The target is the PucR C-terminal helix-turn-helix domain-containing protein from Arthrobacter sp. Soil762.

Target sequence: MARRLLGPLMSDGGTALRETLEVYLRHSGNTSETCGELFIHRNTLTYRLRQIEEVLQLDLDDGEVRATCLLALKIVAAAP

Starting binder: NKRERLIELFDFTLEILAEQLKKSKGPEAKKMLKVAEKLLKSKIDDAKLYIAALKMIFEYLQNPDGDSKEYEKMIKKVEKEIEKEQ

In silico complex, binder last:
């Protein structure tokens, strides 16, 4: 269960969504800065964030959710 | 439902860190592992507590030879918060 929570985003098919999530989390949920770094329109970001929320079943508007996701991504990336 | 998913994310990340702590030779590794295991068994619904524990354990694993007195202080603080929530 727990190892599959991020699984769809960690697969090859989830690369754009995972990159979008990582950038969004690094900017603390700032849509303008996220769109600027990714070179995408805000409509594209909104669409991707909704897809990410559907996969994870998490509310990315919540700062504690964002902080947890950022830590989880760092921990998974550092894991052997 | 979304709150339950956040708790599942906490448990997922704690399980990863716990496995790494079992392999660690650092002096605080056993105490850190006990904190992680206690949180995994708890029904605590306090995201700030989980985030604090995750940060502490992850920082420790990145530098287990760091300041032992500071790590002991962090451990005691998190343990105290866990007991308050139970």
């Amino acid at each position: 269960m727990a190892r599959r929570l991020l699984g769809p985003l960690m697969s090859d098919g989830g690369t754009a969504l995972r990159e979008t999530l990582e950038v969004y989390l690094r900017h603390s949920g700032n849509t303008s800065e996220t769109c600027g770094e990714l070179f995408i329109h805000r409509n594209t970001l909104t669409y991707r964030l909704r897809q990410i929320e559907e996969v994870l079943q998490l509310d990315l508007d919540d700062g504690e959710v964002r902080a947890t996701c950022l830590l989880a991504l760092k921990i998974v990336a550092a894991a052997p | 439902n979304k709150r339950e998913r956040l708790i599942e994310l906490f448990d997922f990340t704690l399980e990863i860190l716990a496995e790494q702590l079992k392999k660690s030779k650092g002096p605080e590794a056993k105490k850190m592992l006990k904190v992680a295991e206690k949180l995994l068994k708890s029904k605590i619904d306090d995201a700030k507590l989980y985030i604090a524990a995750l940060k502490m354990i992850f920082e420790y694993l990145q530098n287990p030879d760091g300041d032992s007195k500071e790590y002991e202080k962090m451990i005691k603080k998190v343990e105290k918060e866990i007991e308050k929530e139970q």

Nothing here was measured: all structures and outcomes are computed predictions.

## Mutant 1

In the binder's first helix, Arg5 hydrogen-bonds to the target's Leu56 backbone, Leu6 rests on its Val65 and Thr68, and Phe12 on its Val76. What does Arg5His/Leu6Val/Phe12Leu do?

Predicted binding is sharply reduced, and no reliable placement emerges. All three side chains shrink and may fall short of their partners. The starting design remains the reference, the best so far.

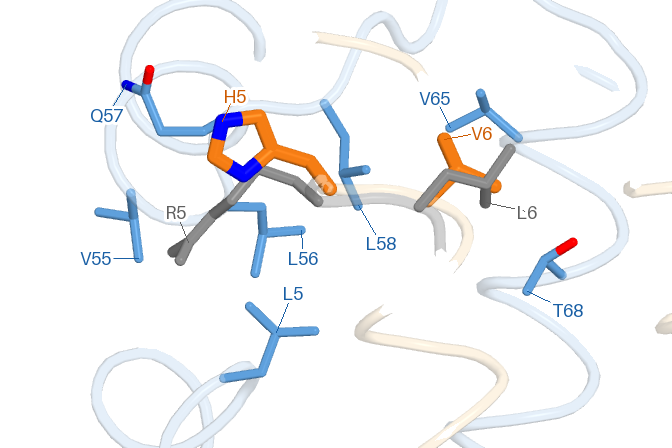
Arg5His/Leu6Val overlaid on the earlier pose near target Leu56, Val65 and Thr68, with old side chains gray, new ones orange and target residues blue. Each close-up shows one of several predicted models, with close polar atoms joined by dashes; the description keeps to bonds found in a majority of the models.

## Mutant 2

Binder Ala47, in helix 3, touches target Glu64. How does Ala47Pro fare?

It ranks about the same and is not kept. Proline preserves the contact, probably because this early part of the helix tolerates its ring.

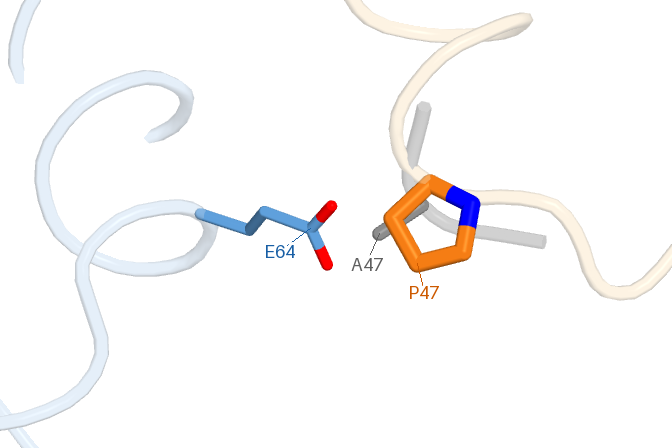
Ala47Pro beside target Glu64.

## Mutant 3

Binder Leu6 and Phe10 both meet target Thr68, while Gln20 grazes target Ala79 and Pro80. What follows from Leu6Ala/Phe10Met/Gln20Ala?

The mutant ranks worse. Met10 still reaches Thr68, but Ala20 has no lasting contact and Ala6 only brushes target Leu58. Lost packing at position 6 is a plausible cause.

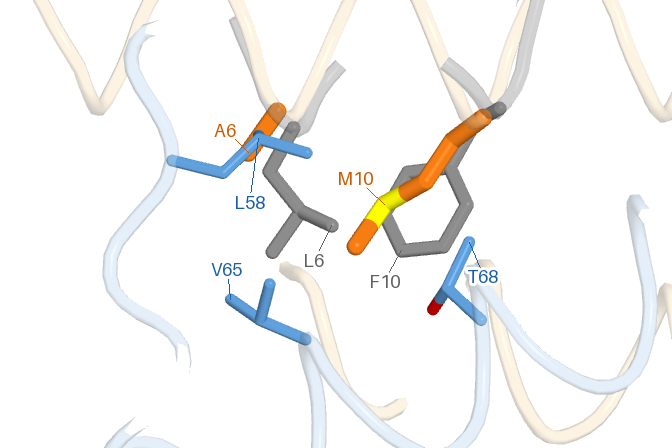
Leu6Ala/Phe10Met with target Leu58, Val65 and Thr68.

## Mutant 4

What happens with Phe12Asp, which replaces the binder ring lying against target Val76?

Predicted binding is improved, making this the reference. Asp12 merely skims target Leu5, and binder Ile16 trades target Ile75 for Ala2. More contacts are lost than gained, so packing does not explain the result. The acid may suit the target's arginine-bearing N-terminus, though no salt bridge appears.

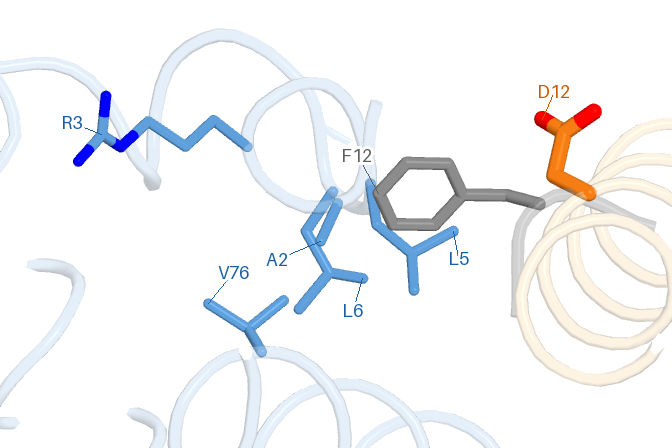
Phe12Asp near target Arg3, Leu5 and Val76.

## Mutant 5

Binder Arg5 touches target Gln57, Phe10 meets Thr68, and Phe58, in helix 3, covers Lys74, Ile75 and Ala78. How does Arg5Leu/Phe10Pro/Phe58Asn compare?

It ranks far worse, with no convincing complex. Proline may break helix 1, and asparagine is poorly matched to a largely nonpolar patch.

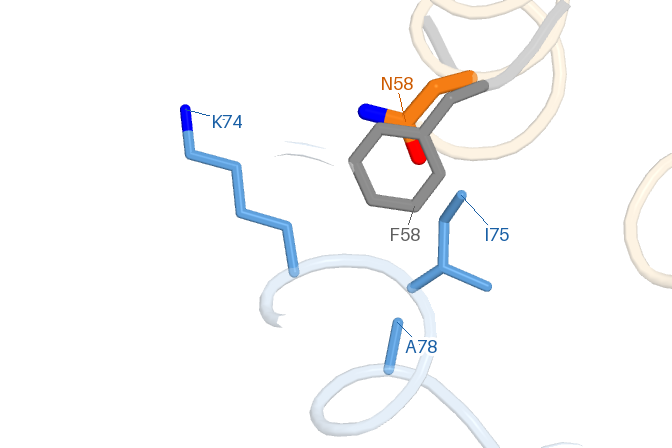
Phe58Asn overlaid on the earlier pose, by target Lys74, Ile75 and Ala78.

## Mutant 6

Binder Leu17 leans on target Ile75, Gln20 just brushes it, and Lys84, in helix 4, has no regular partner. What comes of Leu17Ala/Gln20Lys/Lys84Ala?

This mutant is predicted to bind better and becomes the reference. Ala17 keeps its contact, Ala84 stays clear, and binder Thr13 now meets target Ala72 and Ile75. Lys20 hydrogen-bonds to the backbone of target Ile75, Val76 and Ala78. Its positive charge likely suits the exposed carbonyls at that helix end, although no swap is tested alone.

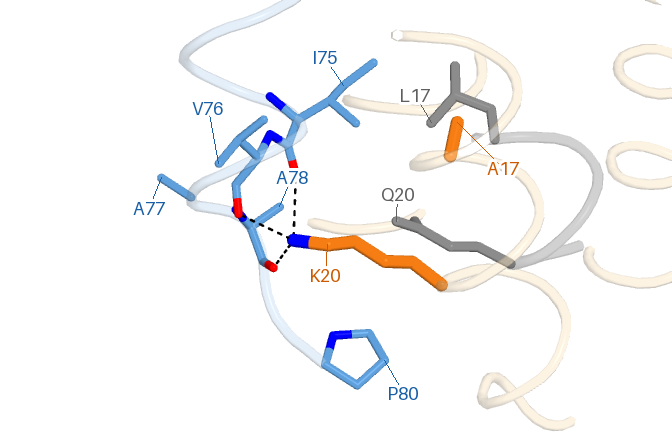
Gln20Lys/Leu17Ala beside target Ile75, Val76 and Ala78.

## Mutant 7

Binder Leu9 sits against target Thr68 and Cys69, Glu19 against Met1, and Leu54 against Leu71 and Ile75. Where does Leu9Gln/Glu19Gln/Leu54Phe rank?

It ranks far worse. Gln9 leaves its partners for target Leu5, Gln19 disengages, and Phe54 adds target Thr68. A new salt bridge from binder Lys48 to target Glu64 does not compensate. Putting an amide into nonpolar packing at position 9 may be the main cost.

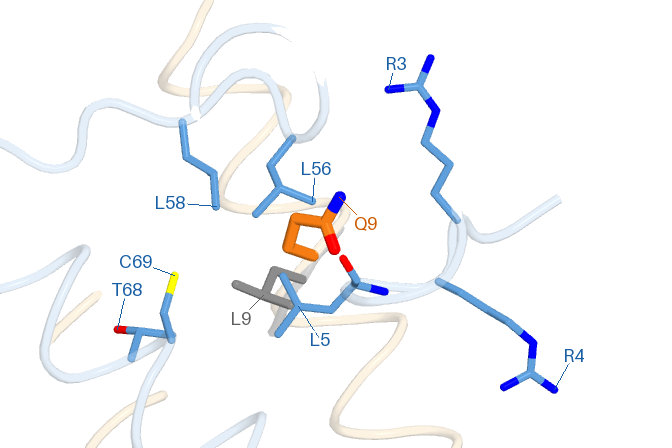
Leu9Gln among target Leu5, Thr68 and Cys69.

## Mutant 8

Binder Asp12 now touches target Leu5, Thr13 meets Ala72 and Ile75, and Leu54 lies on Leu71 and Ile75. What does Asp12Tyr/Thr13Asn/Leu54Glu bring?

Predicted binding is reduced. Tyr12 reaches target Arg4, Leu6, Ala72 and Val76, and Asn13 hydrogen-bonds to the target's Thr68 backbone. Glu54 makes only glancing contact, however, and a charge beside nonpolar side chains could outweigh those additions.

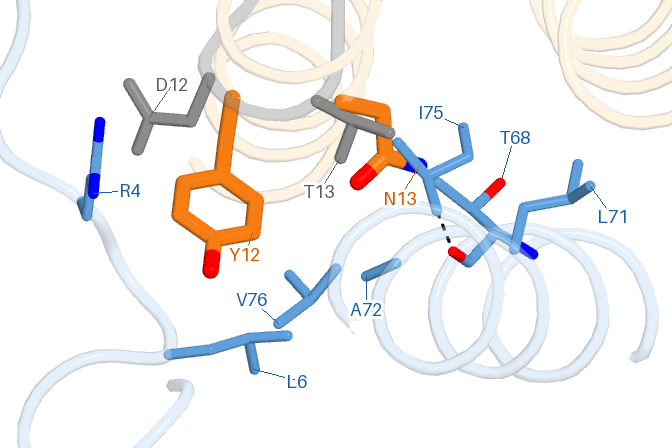
Asp12Tyr/Thr13Asn near target Arg4, Thr68, Ala72 and Val76.

## Mutant 9

Binder Lys48 lies against target Glu64. Does Lys48Met make a difference?

Predicted binding is essentially unchanged, and the reference stands. Methionine makes the same contact, suggesting that the charge contributes little.

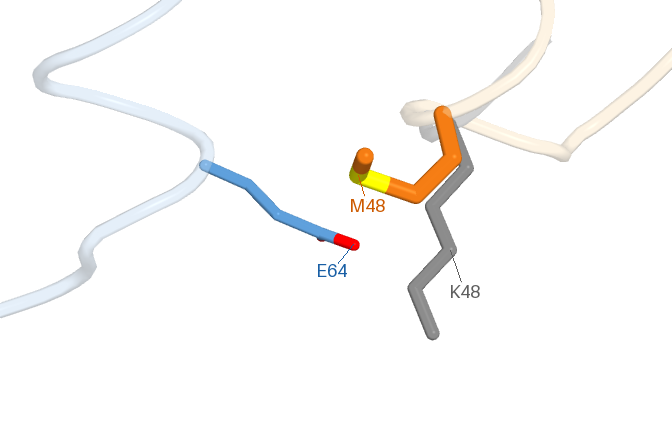
Lys48Met beside target Glu64.

## Mutant 10

Binder Lys20 caps the target's last helix, Ala47 touches its Glu64, and Leu54 its Leu71 and Ile75. What about Lys20Arg/Ala47Gly/Leu54Phe?

The mutant is predicted to bind worse, despite a new salt bridge between binder Arg3 and target Glu64. Phe54 keeps both partners, but Gly47 hardly reaches Glu64 and Arg20 hydrogen-bonds only to target Val76. Arginine may fit the helix end less well, and glycine may loosen helix 3.

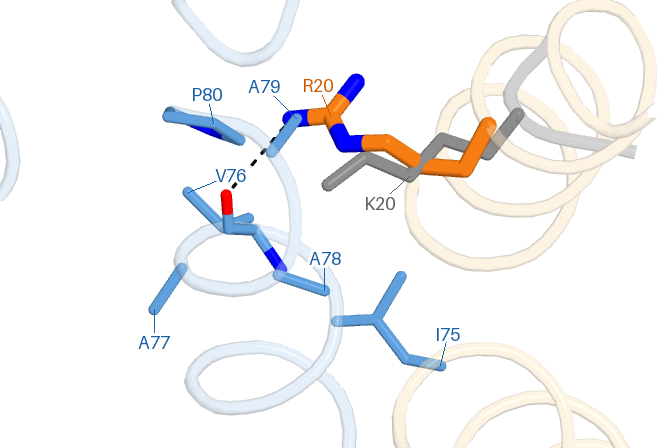
Lys20Arg near target Ile75, Val76 and Ala78.

## Mutant 11

Binder Asp12, Glu19 and Lys23 touch target Leu5, Met1 and Pro80, respectively. How does Asp12Ser/Glu19Arg/Lys23Gln perform?

It ranks level with the reference and is set aside. Ser12 and Gln23 retain their partners, while Arg19 loses contact. Position 12 apparently can do without a negative charge.

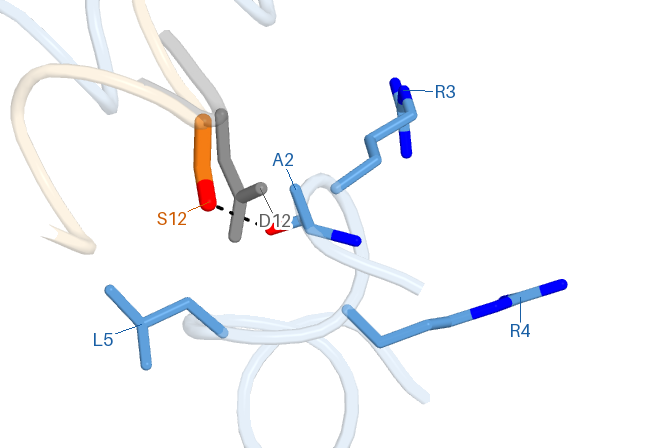
Asp12Ser beside target Arg4 and Leu5.

## Mutant 12

Binder Lys20 bonds to the target's helix end, Gln62 grazes its Ala78, and Glu81 makes no lasting contact. What results from Lys20Arg/Gln62Asp/Glu81Ala?

Predicted binding is reduced. Arg20 keeps the backbone hydrogen bonds this time but no longer rests on target Ala78 and Pro80. Neither Asp62 nor Ala81 engages the target. Looser packing around position 20 may contribute.

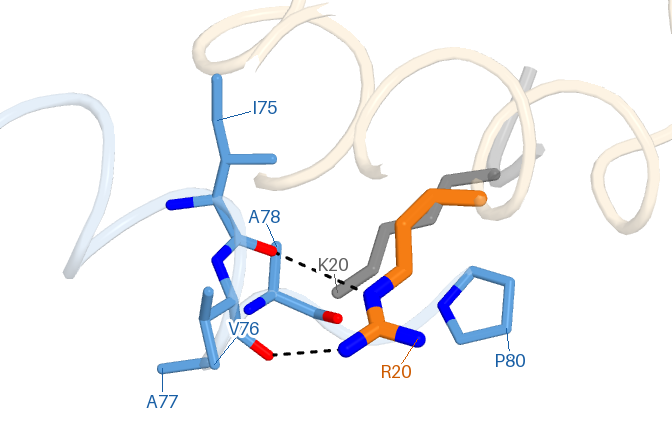
Lys20Arg with target Ile75, Val76, Ala78 and Pro80.

## Mutant 13

Binder Leu6 nestles against target Val65 and Thr68. What does Leu6Val do alone?

It ranks worse. Valine only skims target Leu58 and Val65, and misses Thr68. This isolated swap suggests that leucine's reach matters, consistent with mutants 1 and 3.

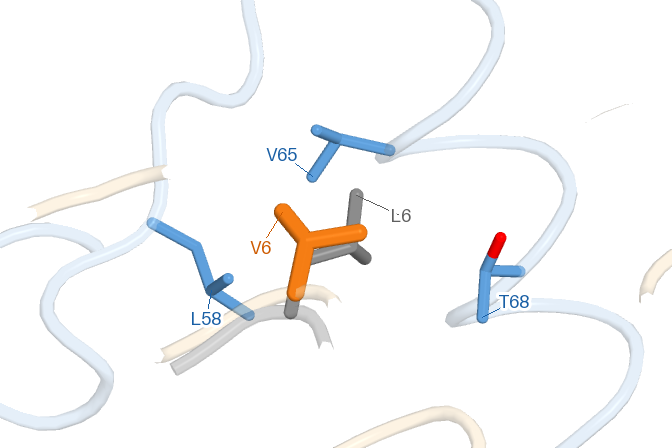
Leu6Val with target Leu58, Val65 and Thr68.

## Mutant 14

Binder Thr13 meets target Ala72 and Ile75, Leu54 meets Leu71 and Ile75, and Gln62 brushes Ala78. How does Thr13Trp/Leu54Ser/Gln62Ile turn out?

It is predicted to bind far worse, and its position on the target is uncertain. Tryptophan may be too bulky for the space by Ala72, while serine gives up nonpolar surface.

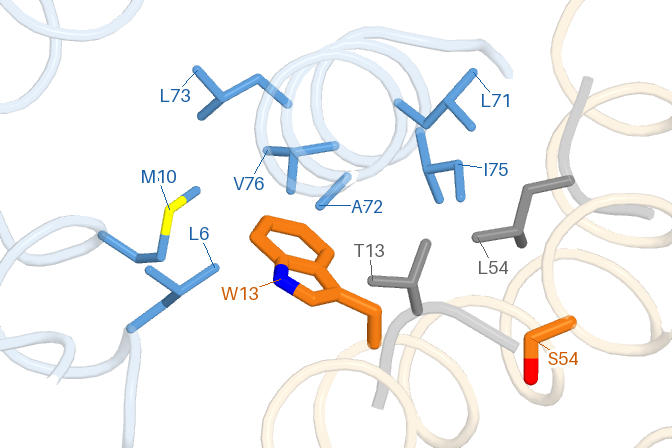
Thr13Trp/Leu54Ser near target Leu71, Ala72 and Ile75.

## Mutant 15

Binder Asp12 touches target Leu5, Glu19 touches Met1, and Ser24, in a loop, skims Pro80. What is the effect of Asp12Asn/Glu19Lys/Ser24Asn?

Predicted binding is about unchanged, so the reference stays. Both asparagines make only light contact, and Lys19 sits near the like charge of target Arg4. These edge positions seem forgiving of polar swaps.

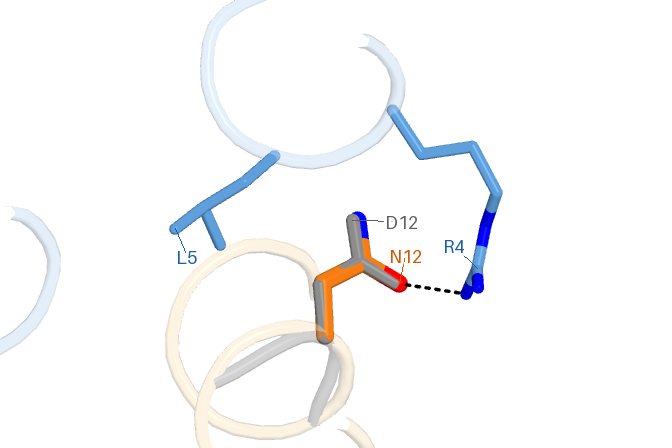
Asp12Asn beside target Arg4 and Leu5.

## Mutant 16

Binder Lys20 bonds to the target's helix end, Ala47 meets its Glu64, and Leu54 its Leu71 and Ile75. Where does Lys20Asn/Ala47Val/Leu54Ile land?

It ranks far worse and yields no trustworthy pose. Asparagine lacks lysine's length and charge, and the two beta-branched residues may sit awkwardly in helix 3.

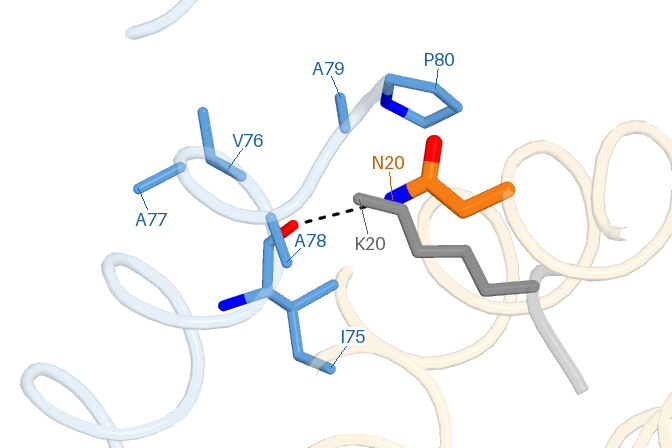
Lys20Asn near target Ile75, Val76 and Ala78.

## Mutant 17

Binder Phe10, Ala17 and Glu19 touch target Thr68, Ile75 and Met1, respectively. How does Phe10Met/Ala17Val/Glu19Ala fare?

Predicted binding is reduced. Met10 and Val17 keep their partners, and Ala19 loses contact. Binder Lys20 drops its hydrogen bonds to target Ile75 and Val76, perhaps because valine nudges the helices apart.

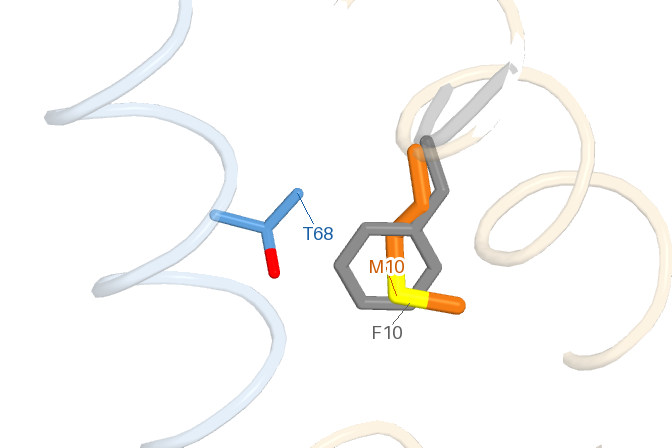
Phe10Met beside target Thr68.

## Mutant 18

Binder Phe10 rests on target Thr68, Phe58 covers Lys74, Ile75 and Ala78, and Gln62 grazes Ala78. What does Phe10Ala/Phe58Val/Gln62Glu do?

It ranks better and becomes the reference. Ala10 scarcely reaches Thr68, Val58 fits against target Leu71, Lys74 and Ile75, and Glu62 forms a salt bridge with Lys74. The charge pair and a closer fit without the rings may both help, but their shares cannot be separated.

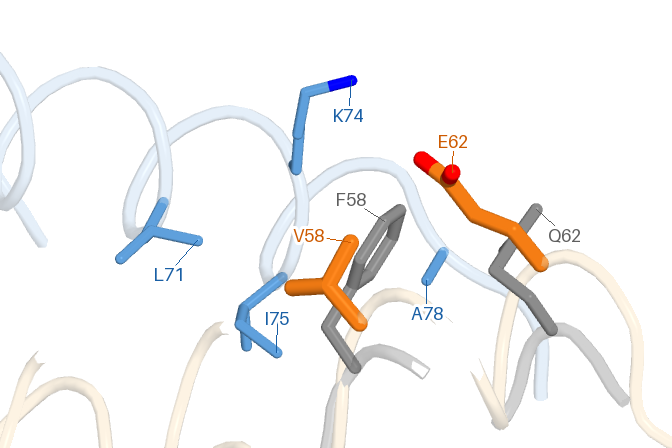
Phe58Val/Gln62Glu with target Leu71, Lys74, Ile75 and Ala78.

## What the target wants

Mutant 18 is the best design overall and is predicted to bind far better than the start. It carries Phe10Ala/Phe12Asp/Leu17Ala/Gln20Lys/Phe58Val/Gln62Glu/Lys84Ala.

Final binder: NKRERLIELADDTLEIAAEKLKKSKGPEAKKMLKVAEKLLKSKIDDAKLYIAALKMIVEYLENPDGDSKEYEKMIKKVEKEIEAEQ

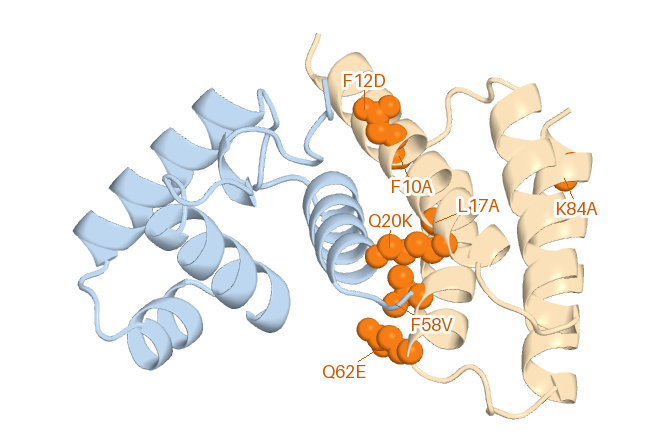
The final complex, with the target pale blue, the binder pale orange and changed side chains as orange spheres.

The predictions favor binder helices 1 and 3 laying nonpolar side chains along the target from Val65 to Ile75. Binder Leu6 and Leu9 cover the area around target Thr68, while Ile51, Leu54 and Val58 meet target Leu71. Compact residues at binder positions 10, 13 and 17 appear to suit the fit, as does a small polar one at 12.

Around this core, the favored design has Arg5 bonding to the target's Leu56 backbone, Lys20 capping its last helix, and Glu62 pairing with its Lys74. Binder positions 47 and 48 tolerate some change.

The predictions argue against shortening Leu6. With less certainty, since these swaps came in groups, they also disfavor replacing Lys20 or Leu54, polar residues at 9 or 58, a large ring at 13, and proline in the middle of helix 1.